# Reading a nanobody interface with a helix-turn-helix protein

The target is a helix-turn-helix protein from Dermacoccaceae, possibly one domain of a larger chain.

Target sequence: MKTSKAAAPSESAVARLIGESRLMVLVAAQQPRTTSELADACFMSAPSASRHAAVLREAGLISSTRCGQTVVHAMTQLGALLLCGMNGC

The binder is a 122-residue nanobody (VHH).

Starting sequence: QVQLQESGGGLVQAGGSLRLSCAVSGSVRKIMVLDWYRQAPGKQRELVASLGTGGNTYYADSVKGRFTITRDNAKNTVYLQMNSLKPEDTAVYYCHALVILPGPELRFGSYWGQGTQVTVSS

Predicted complex (target, then binder):
């Protein structure tokens, strides 16, 4: 069970801070996903997802790892903290 | 409250077919991703098939051409049609959904089903 107050306002505030599209990419990366999978999950083109992922990676909110010819993105602990302010969200 | 319920697993001979179903209950604003994962004993859970909001599909190489993911929006149900089954497909199969929750705020949910066993005998 999540504590109710912090989680709901935190997501809305993060959306205002970084934009809804970039927040969707961050959320989709909670499970490891390729750039194409992020794009599909977030209602955007692959180039747009790639640009959002690059910014999130540079900010330390996701990590990106090459697996053959694809890049797999996964949310870092810092990204998780941004989303819910506490571990175990 | 969102819940996912898998069904359709069982025992089947190699070369056979099964169709898994995953019913999504509860209120959502929009479904971002519907996935099927599987986990064989002693192995890590792996993505088998994914269906994005635009209808695009992705399949693991090991199942391409044999498995098909589809969705019935009227019933909020996702299916995995599994054809030409092999013993290597034996695993517990899990449905997963990433959703946007109802309300004016952008809020997300990530939900897993309890899993359904698929066993393919030689």
């Amino acid at each position: 069970m999540k504590t109710s107050k912090a989680a709901a306002p935190s997501e809305s505030a993060v959306a205002r801070l970084i934009g809804e599209s970039r927040l969707m990419v961050l959320v989709a990366a909670q499970q490891p996903r390729t750039t194409s999978e992020l794009a599909d999950a977030c209602f955007m083109s692959a180039p747009s997802a790639s640009r959002h992922a690059a910014v999130l990676r540079e900010a330390g909110l996701i990590s990106s790892t090459r697996c053959g010819q694809t890049v797999v993105h996964a949310m870092t602990q810092l990204g998780a903290l941004l989303l819910c302010g506490m571990n175990g969200c | 409250q969102v819940q996912l319920q898998e069904s359709g697993g069982g025992l089947v001979q190699a070369g056979g077919s099964l169709r898994l179903s995953c019913a999504v209950s509860g209120s959502v604003r929009k479904i971002m991703v519907l996935d099927w994962y599987r986990q064989a004993p002693g192995k890590q859970r792996e993505l088998v098939a994914s269906l994005g909001t635009g209808g695009n599909t992705y399949y693991a190489d090991s199942v391409k051409g044999r498995f098909t993911i589809t969705r019935d929006n009227a019933k909020n149900t996702v299916y995995l049609q599994m054809n030409s089954l092999k013993p290597e497909d034996t695993a517990v199969y899990y449905c997963h959904a990433l959703v946007i929750l109802p309300g004016p705020e952008l809020r997300f949910g990530s939900y897993w089903g309890q899993g359904t066993q698929v066993t393919v005998s030689s």

The site takes in the target's helical residues around Glu11, Met24 and Asp40, along with its loop residues Arg33 and Phe43. Numbering is sequential along each chain, without an antibody numbering scheme. All structures and binding effects here are computed, and none has been tested experimentally.

Each candidate makes substitutions in the working design, the best binder so far, and is compared with it.

## CDR1 and CDR3 along the nonpolar surface

Q: The binder's Met32 lies against target Met24 and Phe43, while Val33 grazes target Arg33 and Ala41. Is M32F/V33N predicted to bind better or worse?

A: Worse, and no reliable pose emerges. A rigid ring may fit poorly where flexible methionine sat, or the polar asparagine may be responsible.

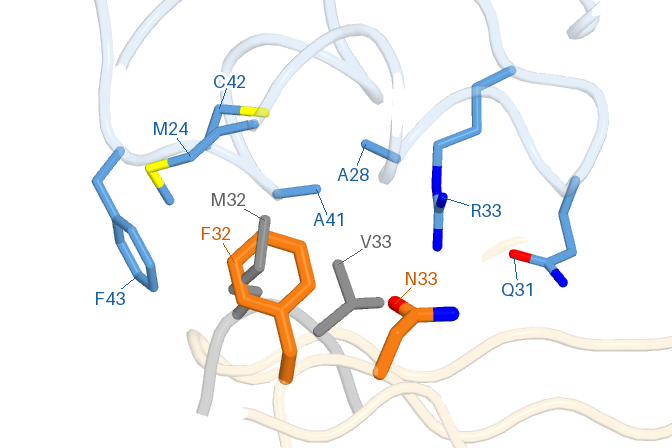
M32F/V33N near target Met24, Arg33, Ala41 and Phe43, with old side chains gray, new ones orange and target residues blue. Here and below, any dashes link polar atoms that lie close in one sampled model; the description keeps to bonds found in a majority of the models.

Q: The binder's Ile100 rests on target Phe43, which Ile31 only brushes. What is the predicted effect of I31V/I100L?

A: Unfavourable: modelled binding suffers and the pose is uncertain. Both substitutions stay hydrophobic, so side-chain shape may matter at one position or both.

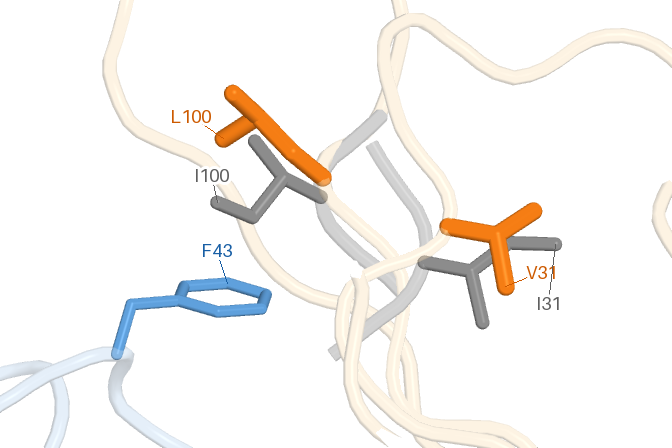
I31V/I100L beside target Phe43.

Q: The binder's Leu98 contacts target Val27. Phe108 covers target Leu23, Met24 and Val27, and its backbone hydrogen-bonds to target Glu11. Would one expect L98I/F108M to bind less well?

A: Yes, weaker binding is expected, with no dependable pose. Altered branching or the more flexible methionine could loosen the fit around Val27.

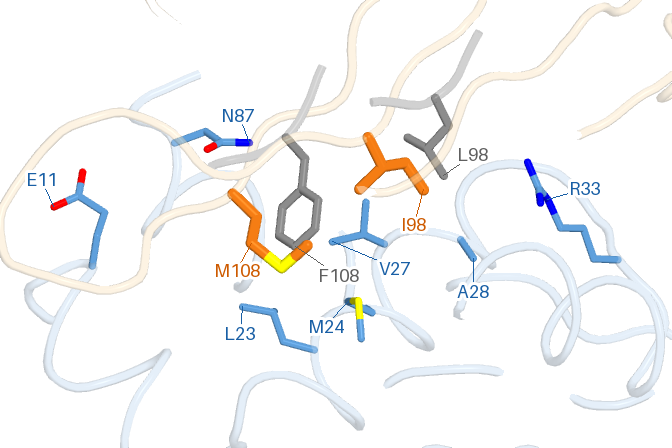
L98I/F108M with target Glu11, Leu23, Met24 and Val27.

Q: F108Y adds a hydroxyl to that same ring over target Leu23, Met24 and Val27. Does it make a weaker binder in the model?

A: Yes, it is predicted to be weaker, and its placement is unresolved. The nonpolar patch probably offers the hydroxyl neither room nor a partner.

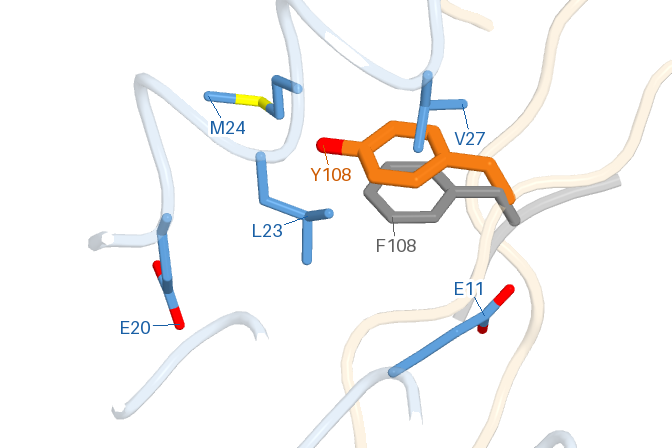
F108Y laid onto the earlier pose, near target Leu23, Met24 and Val27.

Q: The binder's Asp35 forms a salt bridge with target Arg33, and Arg107 skims target Glu11. Does D35S/R107E bring stronger predicted binding?

A: No, modelled binding weakens, without a trustworthy pose. Serine cannot keep the charge pair, and glutamate brings like charge near Glu11. Either could be costly.

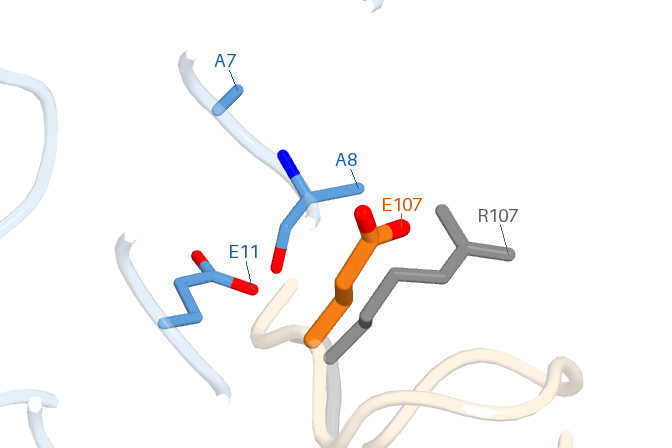
R107E laid onto the earlier pose, near target Ala7, Ala8 and Glu11.

Q: With the binder's Ile31 at the edge of target Phe43 and Phe108 on the Leu23, Met24 and Val27 patch, where is I31V/F108N predicted to stand?

A: Behind the working design, with no clear pose. A small polar amide seems ill suited to that patch, though the valine may contribute.

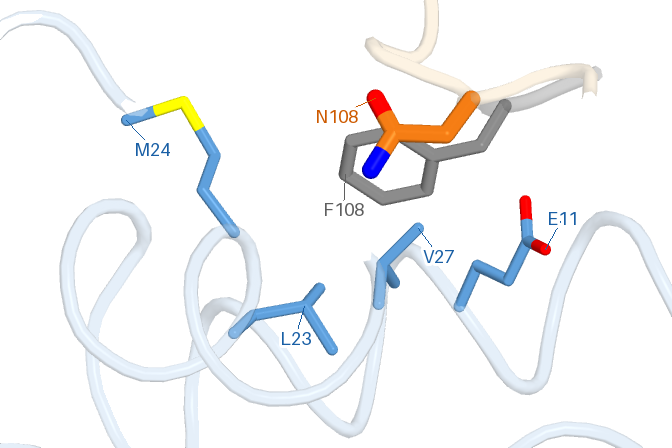
F108N laid onto the earlier pose, near target Leu23, Met24 and Val27.

## Around the target's Asp40 and Phe43

Q: The binder's Lys30 in CDR1 and Thr53 in CDR2 both lean on target Phe43. Is K30R/T53S predicted to bind better or worse?

A: Better, and it becomes the working design. Arg30 keeps the Phe43 contact, Ser53 hydrogen-bonds to the backbone of target Asp40, and the binder's Asn56 gains a backbone hydrogen bond to Asp40. A smaller residue 53 may let CDR2 settle closer, or arginine may suit the aromatic ring; the two effects cannot be separated.

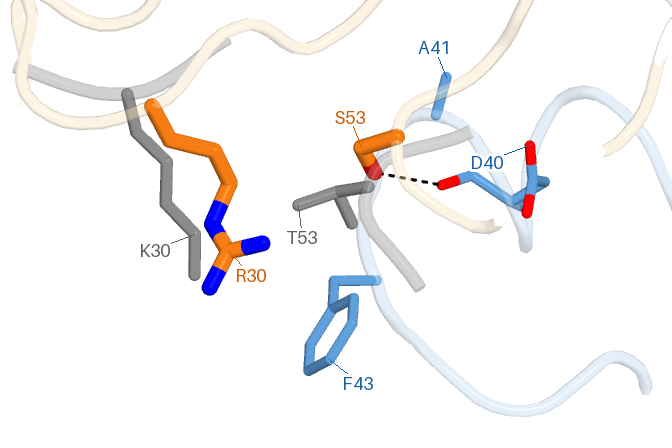
K30R/T53S with target Asp40, Ala41 and Phe43.

Q: The binder's Asn56 sits against target Asp40 and bonds to it through its backbone. What is the predicted effect of N56H?

A: Strongly favourable, and it is carried forward. His56 keeps both interactions and also reaches target Ser36 and Glu37, while the binder's Ser53 gains a backbone hydrogen bond to Asp40. The polar ring likely covers more of this acidic helix and steadies the loop.

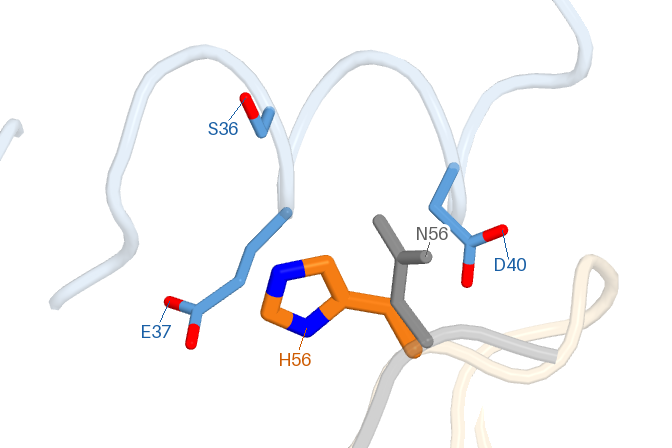
N56H against target Ser36, Glu37 and Asp40.

Q: The binder's Gly52 lies just within reach of target Asp40, and Leu98 meets target Val27. Would one expect G52R/L98I to bind less well?

A: Yes, much weaker binding is expected, and no pose can be trusted. Despite the nearby acids, arginine may not fit in glycine's space. L98I also appeared in an earlier losing pair, so it remains suspect.

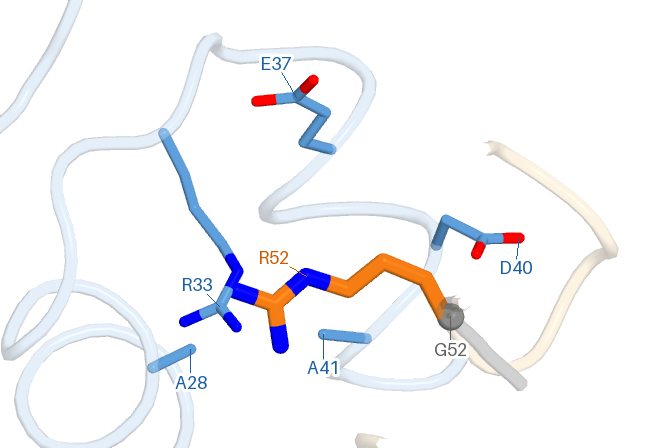
G52R laid onto the earlier pose, near target Arg33, Glu37, Asp40 and Ala41.

## The CDR3 loop and the edge of CDR1

Q: The binder's Leu106 touches target Glu20, Leu23 and Met24, and Arg107 touches target Ala8. Does L106Y/R107F make a weaker binder in the model?

A: Yes, predicted binding is far weaker. Tyr106 keeps Glu20 and Met24 but loses Leu23. Phe107 retains Ala8 and makes a backbone hydrogen bond to target Glu11, while Phe108 loses its own. The two new rings may displace the loop from its nonpolar seat.

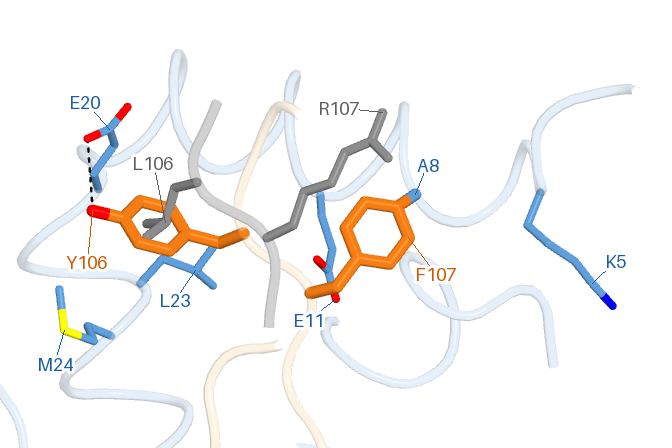
L106Y/R107F with target Ala8, Glu11, Glu20, Leu23 and Met24.

Q: The binder's Ile31 has only glancing contact with target Phe43. Does I31L bring stronger predicted binding?

A: No, modelled binding weakens. Leu31 is just as peripheral, so the contacts do not explain the loss. Isoleucine may help shape CDR1.

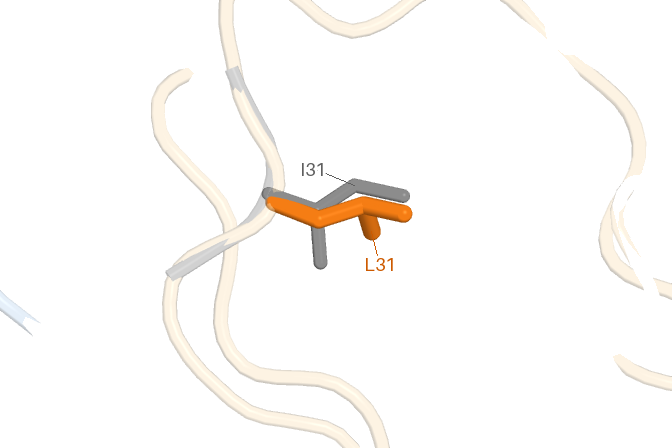
I31L, with no target residue close enough to be drawn.

Q: The binder's Leu106 meets target Glu20, Leu23 and Met24. Phe108 lies across target Glu11, Leu23, Met24 and Val27, with a backbone bond to Glu11. Where is L106F/F108I predicted to stand?

A: Ahead, and it becomes the working design. Phe106 keeps leucine's partners and adds target Ala15. Ile108 holds Leu23, Met24 and Val27 but gives up Glu11, and Arg107 leaves Ala8. Moving the ring from 108 to 106 may fill the surface better while keeping both positions nonpolar, though neither substitution is tested alone.

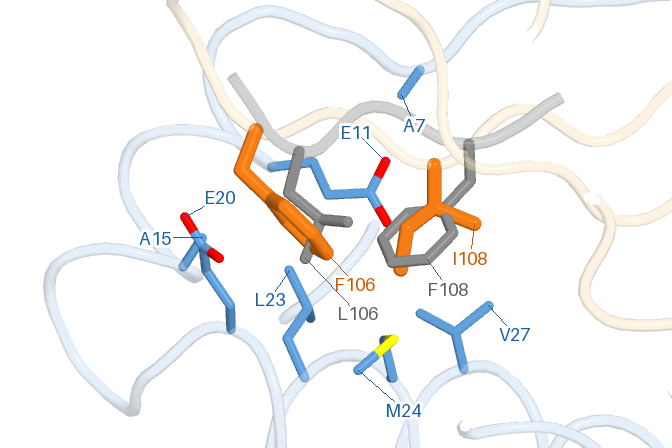
L106F/F108I with target Ala15, Glu20, Leu23, Met24 and Val27.

## CDR2 and the margins of the site

Q: The binder's His56 now contacts target Glu37 and Asp40, with a backbone hydrogen bond to Asp40. Is H56P predicted to bind better or worse?

A: Far worse. The pose shifts and Pro56 merely touches Asp40. The binder's Gly55 loses its backbone bond to Asp40, and Ile100 leaves target Phe43. Proline has no backbone NH to donate and restricts the chain, which probably disrupts the turn around the carboxylate.

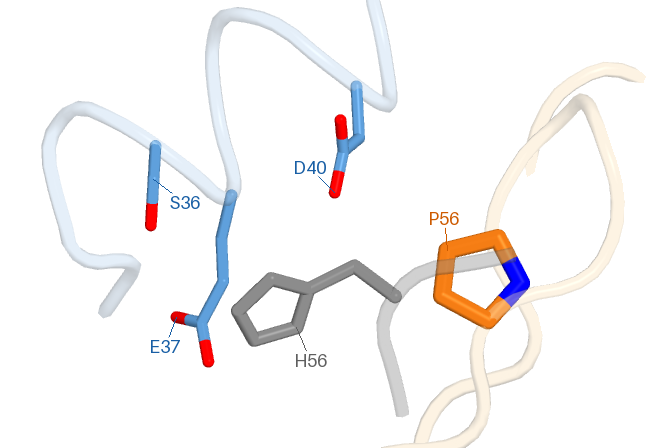
H56P near target Ser36, Glu37 and Asp40.

Q: The binder's Ser50 grazes target Arg33, and Leu101 has no consistent target partner. What is the predicted effect of S50R/L101E?

A: Strongly unfavourable, with the pose left in doubt. A bulky positive side chain could crowd and repel Arg33, although an effect of Glu101 on CDR3 cannot be excluded.

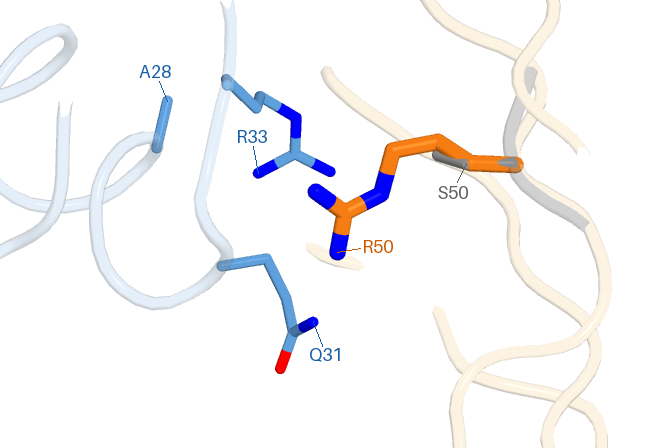
S50R laid onto the earlier pose, near target Ala28, Gln31 and Arg33.

Q: The binder's Ser53 hydrogen-bonds to target Asp40 through both backbone and side chain and touches target Phe43. Tyr111 has no lasting contact. Would one expect S53G/Y111F to bind less well?

A: No, comparable binding is expected, and the working design stays. Gly53 only brushes target Asp40, Ala41 and Phe43, and Phe111 finds no steady partner. The binder's Val33 and Ile100 also lose Ala41 and Phe43, respectively. The contacts do not explain why these losses cost so little.

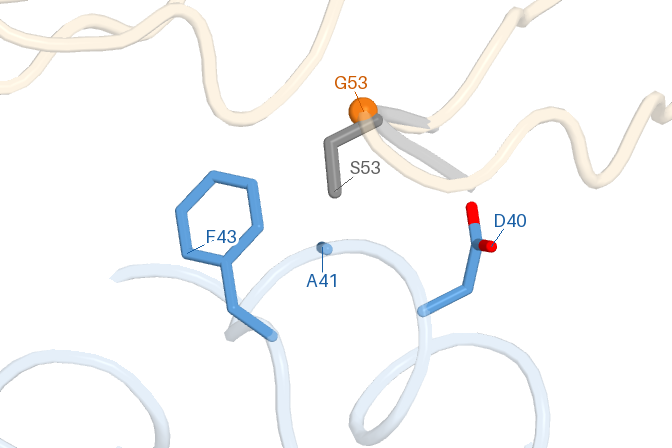
S53G beside target Asp40, Ala41 and Phe43.

Q: Does Y111F alone, at a binder position without steady target contact, make a weaker binder in the model?

A: No, predicted binding is essentially unchanged, and the substitution is not kept. Phe111 touches target Ser4 without evident benefit. This suggests that S53G is also roughly neutral, and that the Ser53 hydroxyl is dispensable.

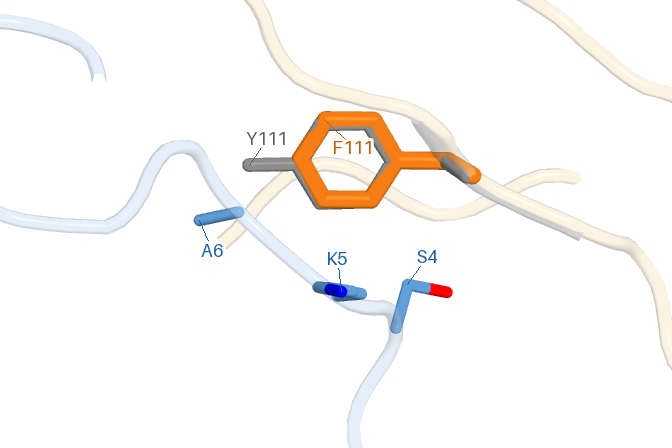
Y111F near target Ser4, Lys5 and Ala6.

Q: The binder's Met32 spans target Met24 and Phe43, with Ile31 on the fringe of Phe43. Does I31F/M32A bring stronger predicted binding?

A: No, modelled binding weakens greatly, and no convincing pose is found. Alanine is probably too short to bridge those residues, and a ring at 31 may distort CDR1.

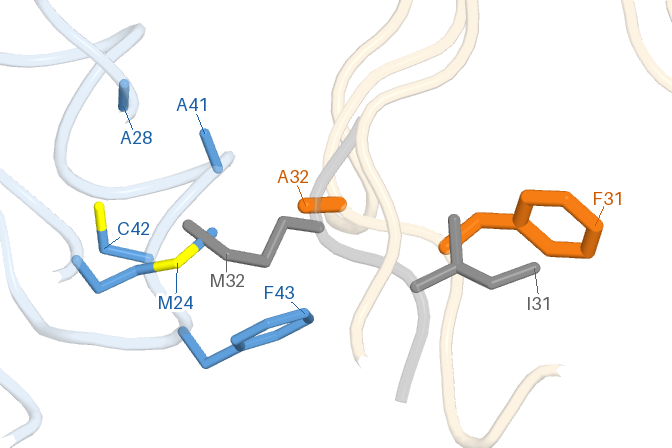
I31F/M32A near target Met24, Ala41 and Phe43.

Q: The binder's Gly54 makes a backbone hydrogen bond to target Asp40, while Arg107 now has no stable partner. Where is G54T/R107I predicted to stand?

A: Behind the working design. Thr54 keeps that bond and adds a side-chain hydrogen bond and close contact with Asp40, and Ile107 reaches target Ala7. However, the binder's Gly55 loses its backbone bond to Asp40. Threonine may strain the turn, or losing positive charge near an acidic surface may hurt.

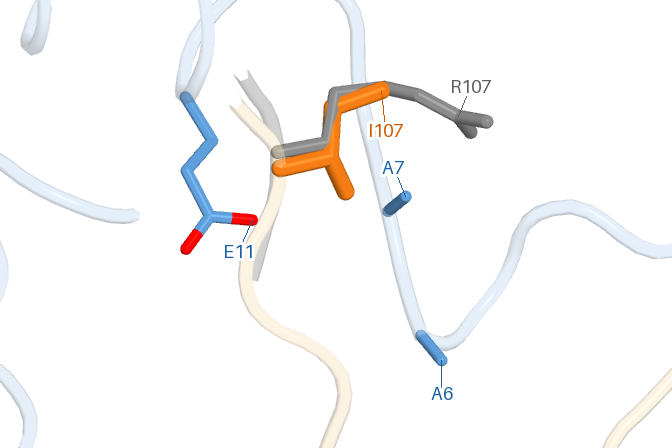
R107I near target Ala6, Ala7 and Glu11.

## The whole interface

The best design overall carries K30R/T53S/N56H/L106F/F108I. It has a confidently modelled interface and is predicted to bind far better than the starting nanobody.

Final sequence: QVQLQESGGGLVQAGGSLRLSCAVSGSVRRIMVLDWYRQAPGKQRELVASLGSGGHTYYADSVKGRFTITRDNAKNTVYLQMNSLKPEDTAVYYCHALVILPGPEFRIGSYWGQGTQVTVSS

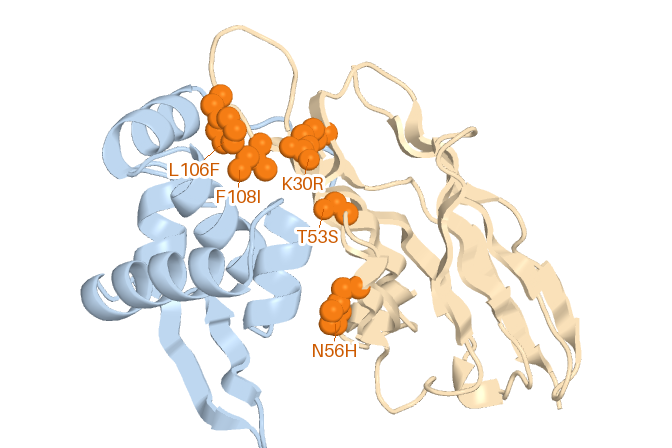
The final complex, with the target pale blue, the binder pale orange and side chains that differ from the start as orange spheres.

Around the target's Asp40, the predictions favor a compact CDR2 turn, with the backbones of binder residues 53 to 56 all hydrogen-bonding to that aspartate. Position 53 accepts serine or glycine, and the glycines at 52 and 54 are best retained. Histidine at 56, which also contacts target Glu37, is the clearest single gain, while proline there is a large loss.

Over the target's Leu23, Met24 and Val27, they favor nonpolar side chains of matching shape: Phe106 paired with Ile108, supported by Leu98. Candidates with tyrosine at 106 or 108, or asparagine at 108, fare worse. Target Phe43 is met by the binder's Arg30, Met32 and Ile100, and neighbouring Ile31 is preferred to leucine despite its scant contact.

Finally, the predictions favor keeping the binder's Asp35 opposite target Arg33, avoiding arginine at 50 and 52, and retaining Arg107, though this evidence comes from paired substitutions. Added contacts at the margins, as at position 111, need not improve predicted binding.